A proline, set in a loop between a valine and a serine, marks the site considered here on a GntR family transcriptional regulator from Thermotogota. Around it lie helices bearing leucines and an isoleucine, several charged residues and a short stretch of strand. The binder was a nanobody of 119 residues.

Target sequence, possibly one domain of the protein: MWFGIDFHSSKPIYEQIKEKIKLLILSGKLREGDFVPSIRSLAENLEVNLNTVARAYRELVQEGVLEVKRGEGYIVSKVNMEKLQTQLEEKLRKVLEDCKKAGIPLERVLKLSKEVFGGDE

Starting nanobody: QVQLVESGGGLVQPGGSLRLSCAASGFTFRINIMYWVRQAPGKGPEWLSHMFLLFGITKYTDSVKGRFTISRDNAKNTLYLQMNSLKPDDTAVYYCVARTAGRRPLLYWGQGTQVTVSS

The predicted pose of the binder on its target:
Amino acid sequence: MWFGIDFHSSKPIYEQIKEKIKLLILSGKLREGDFVPSIRSLAENLEVNLNTVARAYRELVQEGVLEVKRGEGYIVSKVNMEKLQTQLEEKLRKVLEDCKKAGIPLERVLKLSKEVFGGDE
Amino acid sequence: QVQLVESGGGLVQPGGSLRLSCAASGFTFRINIMYWVRQAPGKGPEWLSHMFLLFGITKYTDSVKGRFTISRDNAKNTLYLQMNSLKPDDTAVYYCVARTAGRRPLLYWGQGTQVTVSS
């Protein structure tokens, strides 16, 4: 399942939902003014608690990624795409710093990067 | 306006395969929930499968799980149902149904395509 929730991850489920929505926006699959699924519909289809989805949506509203369209649901806000990309790049930087501290060679990091970006279709 | 046009139905022998298509227009395809529903003669509608297009989440009823595969092509605004290992009990009119996003979803139905599984 390419976009499934990892129930065994140390990353909280609500954070996984937030990250997936941000990636959909960055890739152009979800655009300004689009409705996202209702909290109930998404919770049912992901098989997660309503409160988990509600938290993810609330935090995305606080971050300016979603907004409430009163009586109609949640829509994608006018989002600063450079800011979203910078947030993703900062996550990558932190992981790379941890790899460096762990002694993982640069050659290994480059190999993995090539595999992720180009190796698998 | 919103249109859903099914195609790919026909007569097939037991054990055979068919691929149904549903061409969609008049709404933003990629954010909807799309369904395949069938109705056999003298029976009520049976909801077979759906796809949460935005997340790529798929679900199947037990009677078709493992034999039918729902998929889509967002560039063509088209939903598909690959039907393998067909049985006479699969004989029905097959409908594509769209459920729109938002708090007040609307349901749009296609006109259906006939699938007949017979020796």

All structures and binding effects described here were inferred by computation, and none was observed in an experiment. Numbering runs sequentially along each chain, with no antibody scheme, and mutated positions always belong to the nanobody.

In the starting model, CDR1 lay against target K29, R31 and D34. CDR2 covered target L24, L30, P37, L42 and L46 and made polar contacts with N45 and E47, while CDR3 met the strand residues E72 and G73. This design was the first lead, and each variant was built on the current lead and compared with it.

## Variant 1: positions 30, 103 and 104

Three mutations, R to D at position 30 and R to Y at positions 103 and 104, together gave a predicted loss. In the lead, binder R30 formed a salt bridge with target D34 and a hydrogen bond to the K29 backbone. Binder R103 bonded to the backbone of target E72, and R104 grazed G71. The variant could not be placed reliably on the target. An aspartate facing D34 may have been repelled, but no single mutation could be blamed.

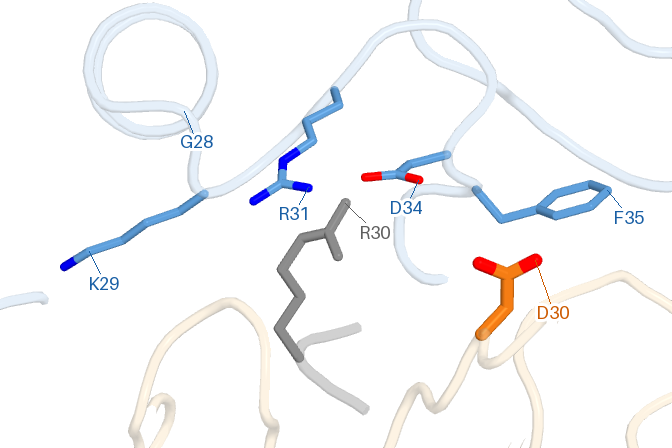
R to D at position 30, overlaid on the earlier pose, with the old side chain gray, the new one orange and target residues including K29, R31 and D34 blue. These views use one predicted model apiece and draw its polar contacts as dashes; the discussion ignores those that don't recur across predictions.

## Variant 2: positions 52, 57 and 99

A loss was also predicted for F to D at position 52, I to P at position 57 and R to Q at position 99. Binder F52 had rested on target P37, S41, L42 and N45, and I57 on N45 and L46, while R99 had no steady partner. No dependable pose emerged. A charge on a largely nonpolar surface and a proline restricting the backbone were both plausible causes.

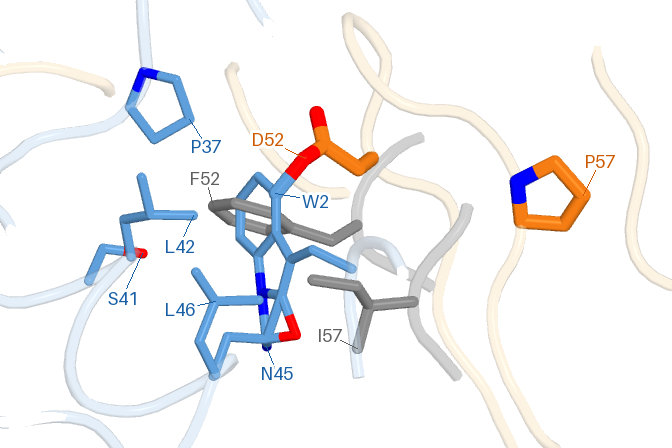
F to D at position 52 and I to P at position 57, with target P37, L42, N45 and L46.

## Variant 3: position 55

F to L at position 55 left predicted binding about the same, and the lead was retained. The CDR2 phenylalanine had packed against target L24 and L42, whereas leucine touched F3. One hydrophobic contact apparently stood in for another.

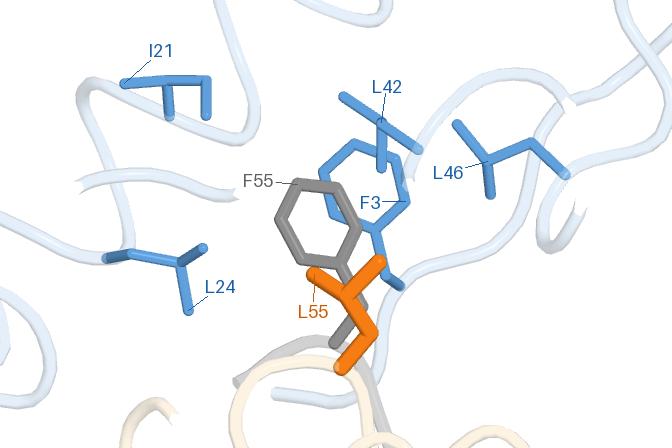
F to L at position 55, with target F3, L24 and L42.

## Variant 4: position 56

G to I at position 56 produced a predicted loss. The glycine had no steady contact with the target, yet its replacement left the binding mode uncertain. Glycine allows backbone angles that are difficult for other residues, and CDR2 may have needed that freedom.

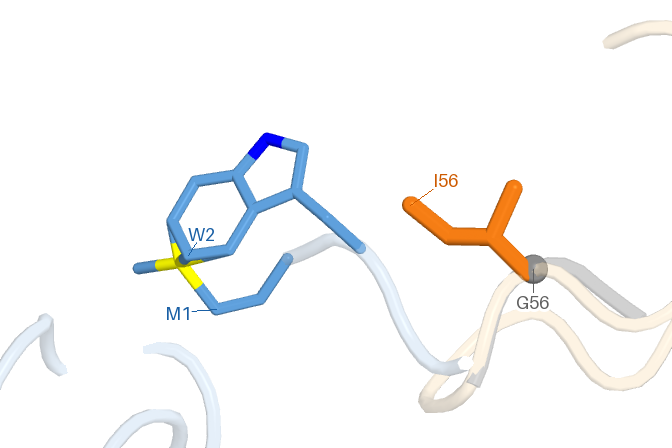
G to I at position 56, with target M1 and W2.

## Variant 5: position 103

R to D at position 103 brought a predicted gain, and this variant became the current lead. Like arginine, aspartate made a backbone-to-backbone hydrogen bond with target E72 and packed against E72 and G73. These unchanged contacts did not explain the gain, nor did simple charge pairing, since E72 is itself acidic.

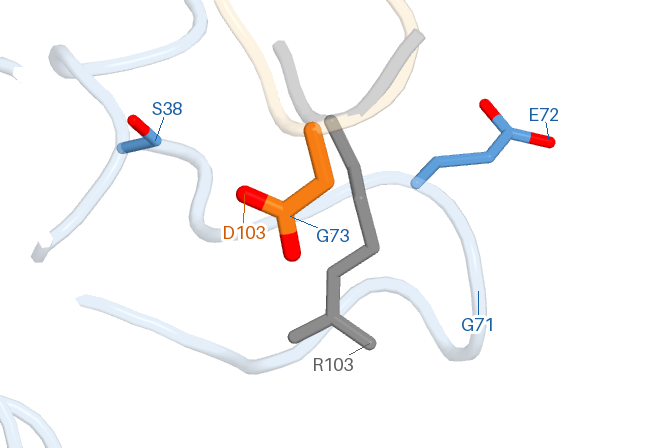
R to D at position 103, with target G71, E72 and G73.

## Variant 6: position 55

Tried on the new lead, F to L at position 55 again made no appreciable predicted difference and was not kept. Here binder F55 bonded to the backbone of target F3 and packed against F3, I21, L24, P37 and L42. Leucine showed only a backbone hydrogen bond to W2. Why the missing packing cost so little was unclear.

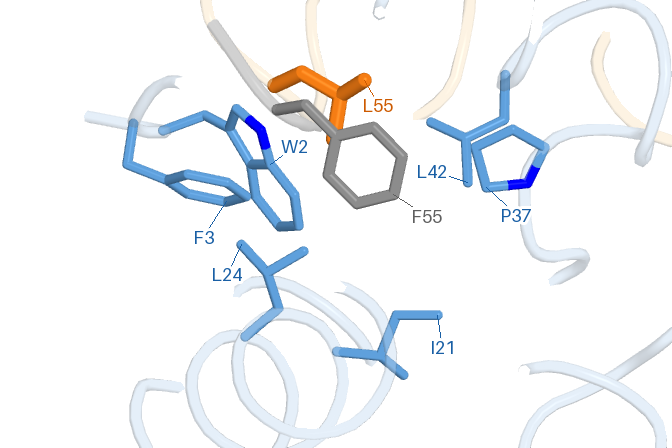
F to L at position 55, with target W2, F3, I21, L24, P37 and L42.

## Variant 7: position 99

Predicted binding held level with R to K at position 99, so the lead stood. The arginine had only brushed target S41, and lysine found no steady partner, although binder R30 picked up packing against target K29. A swap that preserved charge at the interface margin probably disturbed little.

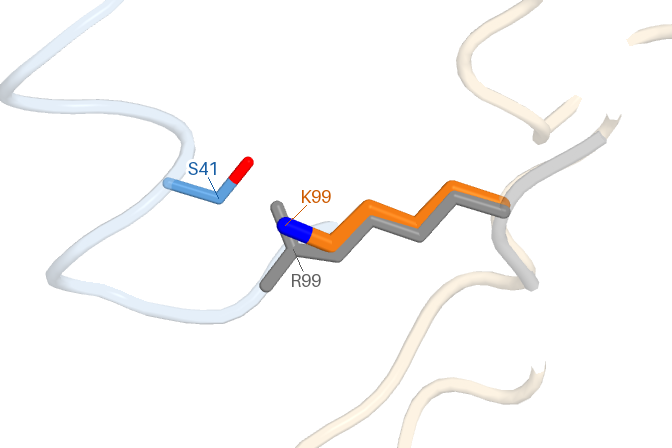
R to K at position 99, with target S41.

## Variant 8: position 56

With G to F at position 56, the outcome was a predicted loss. The new ring reached target F3, and binder G102 gained a backbone hydrogen bond to V36. However, binder L54 left target P37, and F55 lost its backbone bond to F3. Together with the isoleucine result, this suggested that a bulky residue here unsettled CDR2, even when it made a contact of its own.

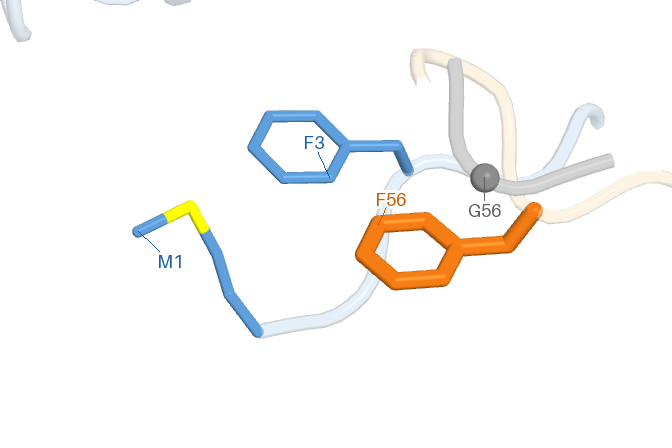
G to F at position 56, with target M1 and F3.

## Variant 9: position 103

D to I at position 103 caused a large predicted loss. Aspartate had held the backbone of target E72 and lain against G73, but the isoleucine variant had no convincing placement. A branched, nonpolar side chain may have hindered the close approach of the two backbones.

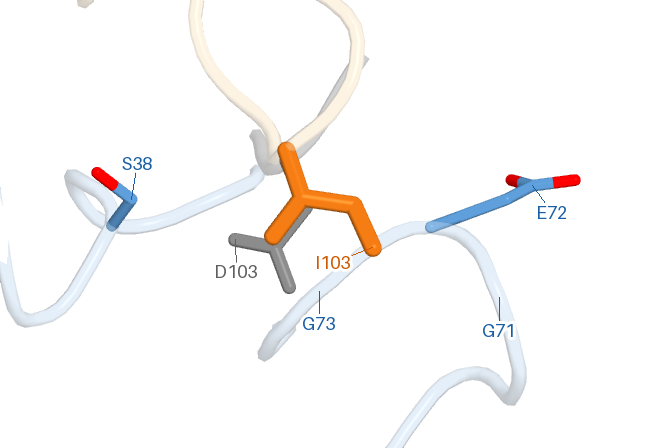
D to I at position 103, with target G71, E72 and G73.

## Variant 10: positions 28, 52 and 54

T to R at position 28, F to L at position 52 and L to P at position 54 combined for a predicted gain, and all were carried forward. Position 28 had no steady contact before or after. Binder L52 kept the phenylalanine's partners, target P37, S41, L42 and N45, while P54 retained L30 and P37 and exchanged L24 for V36.

The pose shifted, and binder F55 added target L30 and V36 to its contacts. Binder R30 moved onto target F35, giving up R31 and its bond to the K29 backbone. Proline may have shaped CDR2 to seat F55 more fully, but the individual contributions were not separated.

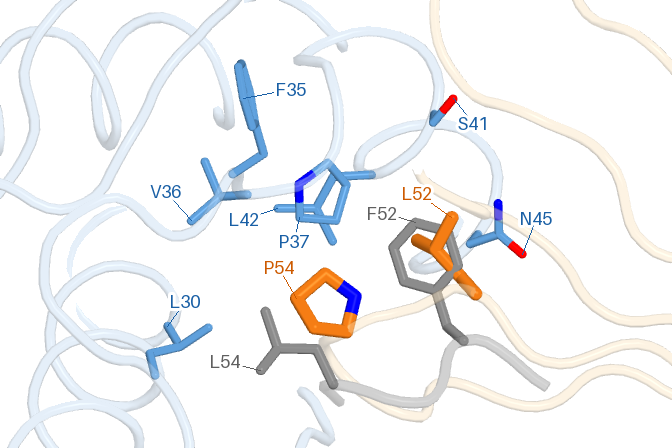
F to L at position 52 and L to P at position 54, with target L30, V36, P37, L42 and N45.

## Variant 11: position 55

In this background, F to L at position 55 incurred a large predicted loss. Leucine kept target F3, L24, L30, P37 and L42 but failed to reach I21 and V36. The shifted pose seemed to depend more on the full ring, showing that a mutation tolerated in one lead can be costly in another.

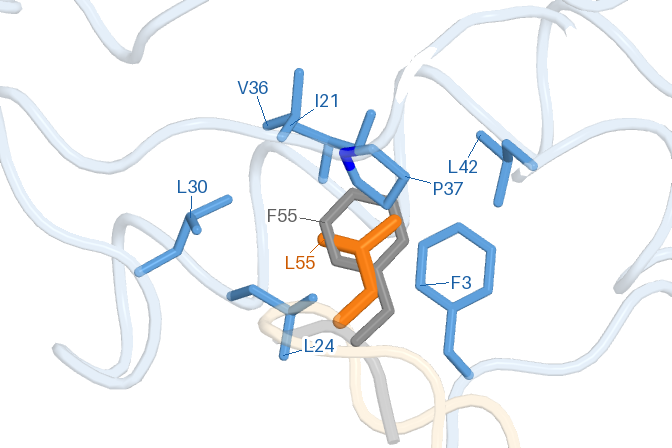
F to L at position 55, with target F3, I21, L24, L30, V36, P37 and L42.

## Variant 12: position 53

A large predicted loss followed L to K at position 53. The leucine had made only glancing contact with target P37, yet the lysine variant lacked a reliable pose. Leucine may have supported the loop itself, or the charge may have been unwelcome beside the hydrophobic patch.

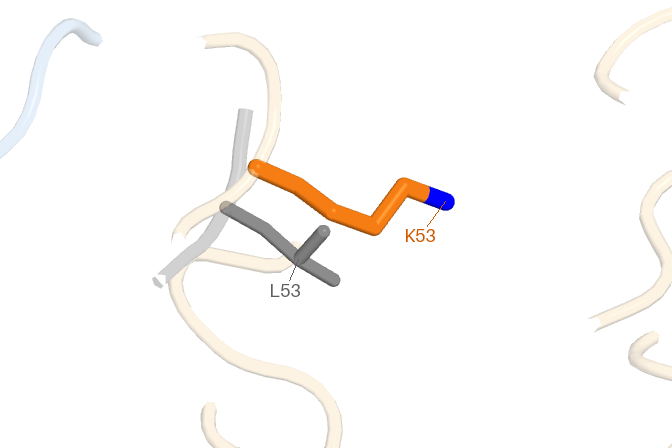
L to K at position 53, with no target residue near enough to be drawn.

## Variant 13: position 57

I to T at position 57 likewise gave a large predicted loss. Isoleucine had packed against target F3, N45 and L46, and with threonine the complex could not be modelled with confidence. Threonine is similarly branched but smaller and polar, so nonpolar bulk was probably what mattered.

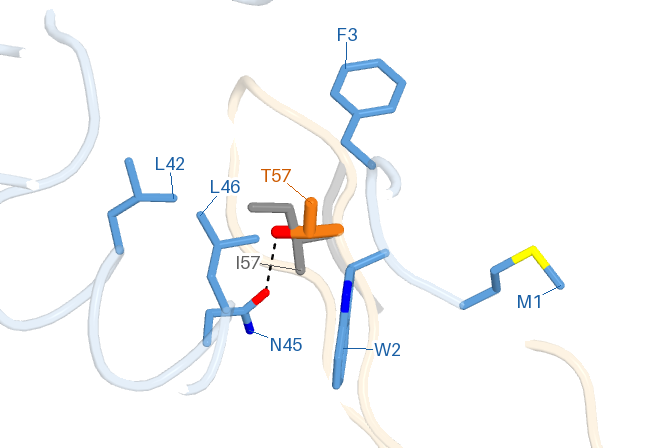
I to T at position 57, with target F3, N45 and L46.

## Variant 14: position 32

For N to P at position 32, in CDR1, a loss was predicted. The asparagine's light touch on target S41 disappeared, and binder P54 came away from target P37. The proline may have altered CDR1 enough to disturb the neighboring loop.

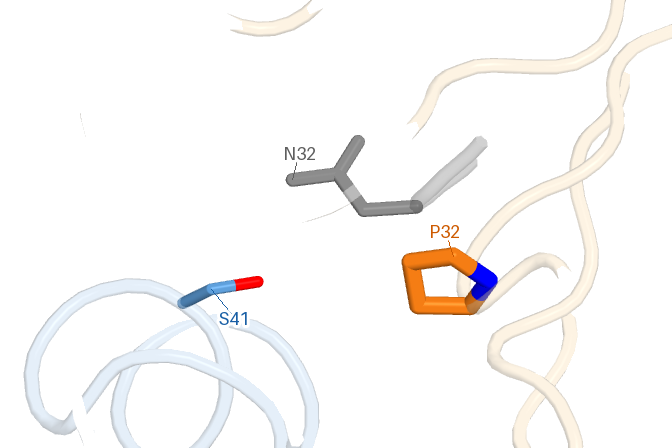
N to P at position 32, with target S41.

## Variant 15: position 55

F to V at position 55 resulted in a large predicted loss. Valine kept target L24 and P37 but lost F3, I21, L30, V36 and L42. Although hydrophobic, it appeared too short to span the patch.

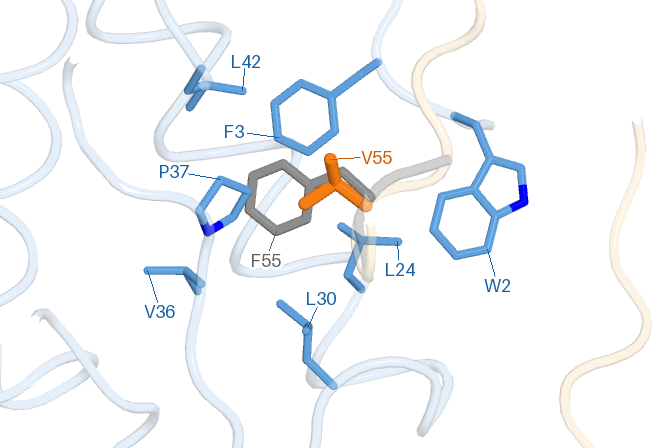
F to V at position 55, with target F3, L24, L30, V36, P37 and L42.

## Variant 16: position 30

R to A at position 30 yielded a predicted gain and became the current lead. The arginine had packed against target F35, whereas alanine had no steady contact. The pose shifted again, and binder R28 now formed a salt bridge with target D34 and packed against R31, despite their like charges. Meanwhile, binder L52 withdrew from target S41 and L42, and P54 from P37. Removing one arginine may have allowed the other to take a better position at D34.

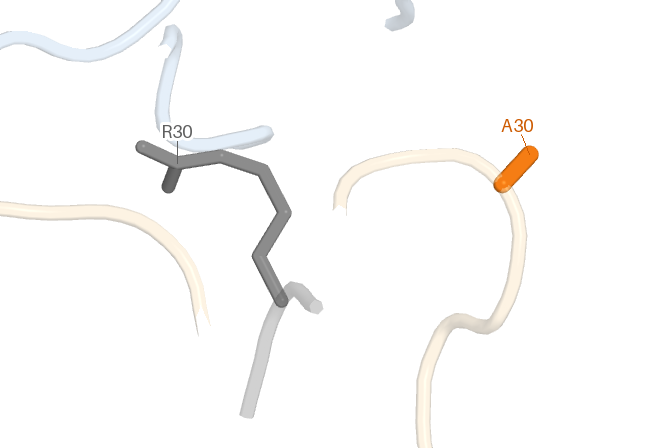
R to A at position 30, with the old binder overlaid on the new pose and no target residue near enough to be drawn.

## Variant 17: positions 55, 103 and 104

F to Y at position 55, D to L at position 103 and R to T at position 104 together led to a large predicted loss. In the lead, binder F55 packed against target K20, I21, L24, P37 and L42, while D103 and R104 bonded to the backbones of E72 and G71, respectively. No trustworthy pose was found for the variant. Both the hydrophobic patch and the strand contact were affected, so the cause could not be assigned.

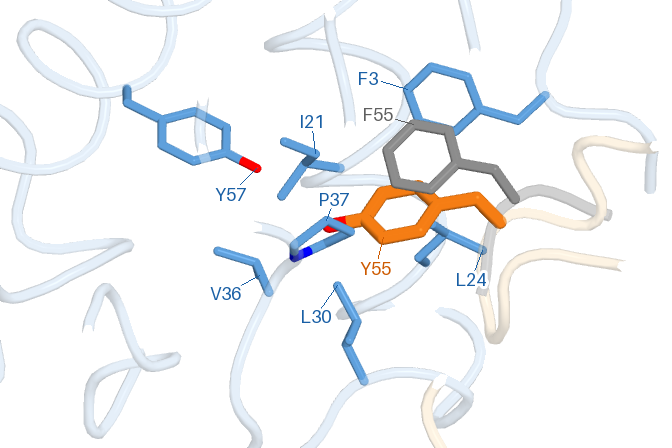
F to Y at position 55, with target I21, L24, P37 and Y57.

## Variant 18: position 103

D to E at position 103 came with a large predicted loss. Glutamate touched target G71 but lost the backbone bond to E72 and the packing on E72 and G73. As the pose moved, binder L52 and P54 regained their earlier contacts, but R28 lost target R31 and D34. Negative charge alone was evidently insufficient. Since the longer arginine had kept the backbone bond, length alone was no explanation either.

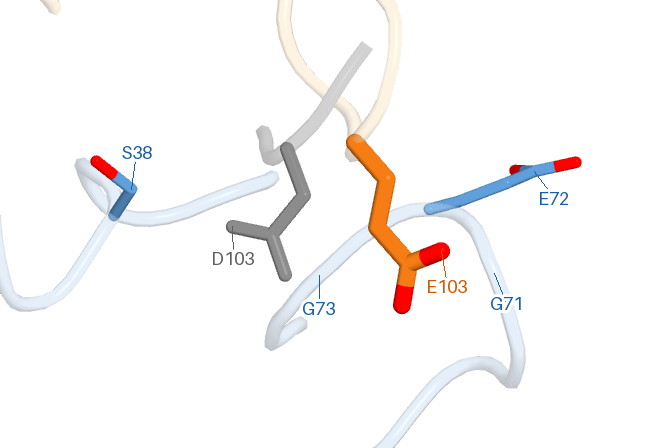
D to E at position 103, with target G71, E72 and G73.

## Variant 19: position 55

The predicted loss from F to W at position 55 was large. Tryptophan retained target I21, L24, P37 and L42 and traded K20 for F3, while binder P54 gained L24. Such similar contacts did not account for the result, although the larger ring may have fitted poorly.

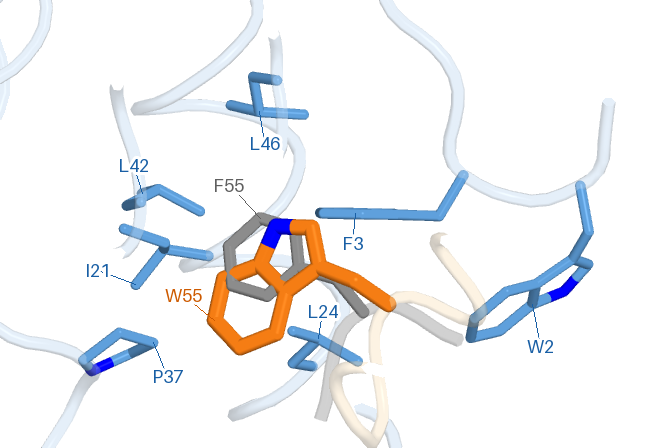
F to W at position 55, with target F3, I21, L24, P37 and L42.

## The final design

Variant 16 was the best overall, with a large predicted gain over the start and a moderately confident modelled interface. It carried T to R at position 28, R to A at position 30, F to L at position 52, L to P at position 54 and R to D at position 103.

Final nanobody: QVQLVESGGGLVQPGGSLRLSCAASGFRFAINIMYWVRQAPGKGPEWLSHMLLPFGITKYTDSVKGRFTISRDNAKNTLYLQMNSLKPDDTAVYYCVARTAGDRPLLYWGQGTQVTVSS

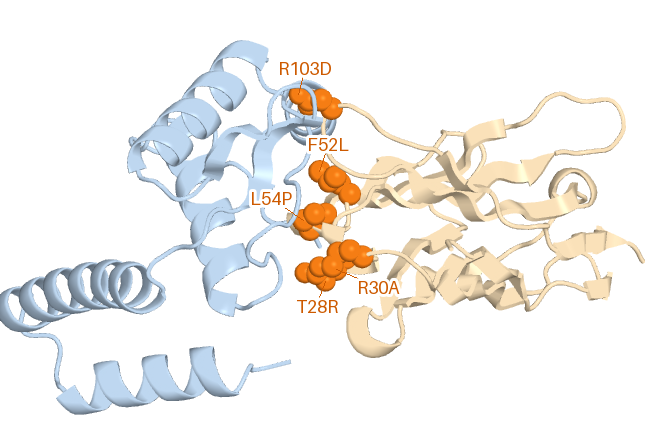
The final complex, with the target pale blue, the binder pale orange and the side chains that differ from the start as orange spheres.

## What the target wants

The predictions favored a hydrophobic CDR2, with phenylalanine at position 55 against target K20, I21, L24, P37 and L42. Beside it, leucine at position 52 covered target P37 and N45, and isoleucine at 57 covered N45 and L46. The loop did best with leucine at 53, proline at 54 and glycine at 56, although L52 and P54 were only tested as part of a group.

Polar contacts surrounded this core. The favored arrangement had arginine at position 28 paired with target D34 and the K29 backbone, with a small residue at 30. In CDR3, aspartate at 103 met the backbone of target E72, and arginine at 104 that of G71. Binder H50 bonded to target N45, K59 paired with E47, I31 lay on D34 and A101 on F35, but these positions were never varied.

Once the core had settled, the predictions disfavored both smaller and larger residues at position 55. They also argued against bulk at 56, lysine at 53, threonine at 57, proline at 32, and isoleucine or even glutamate at 103.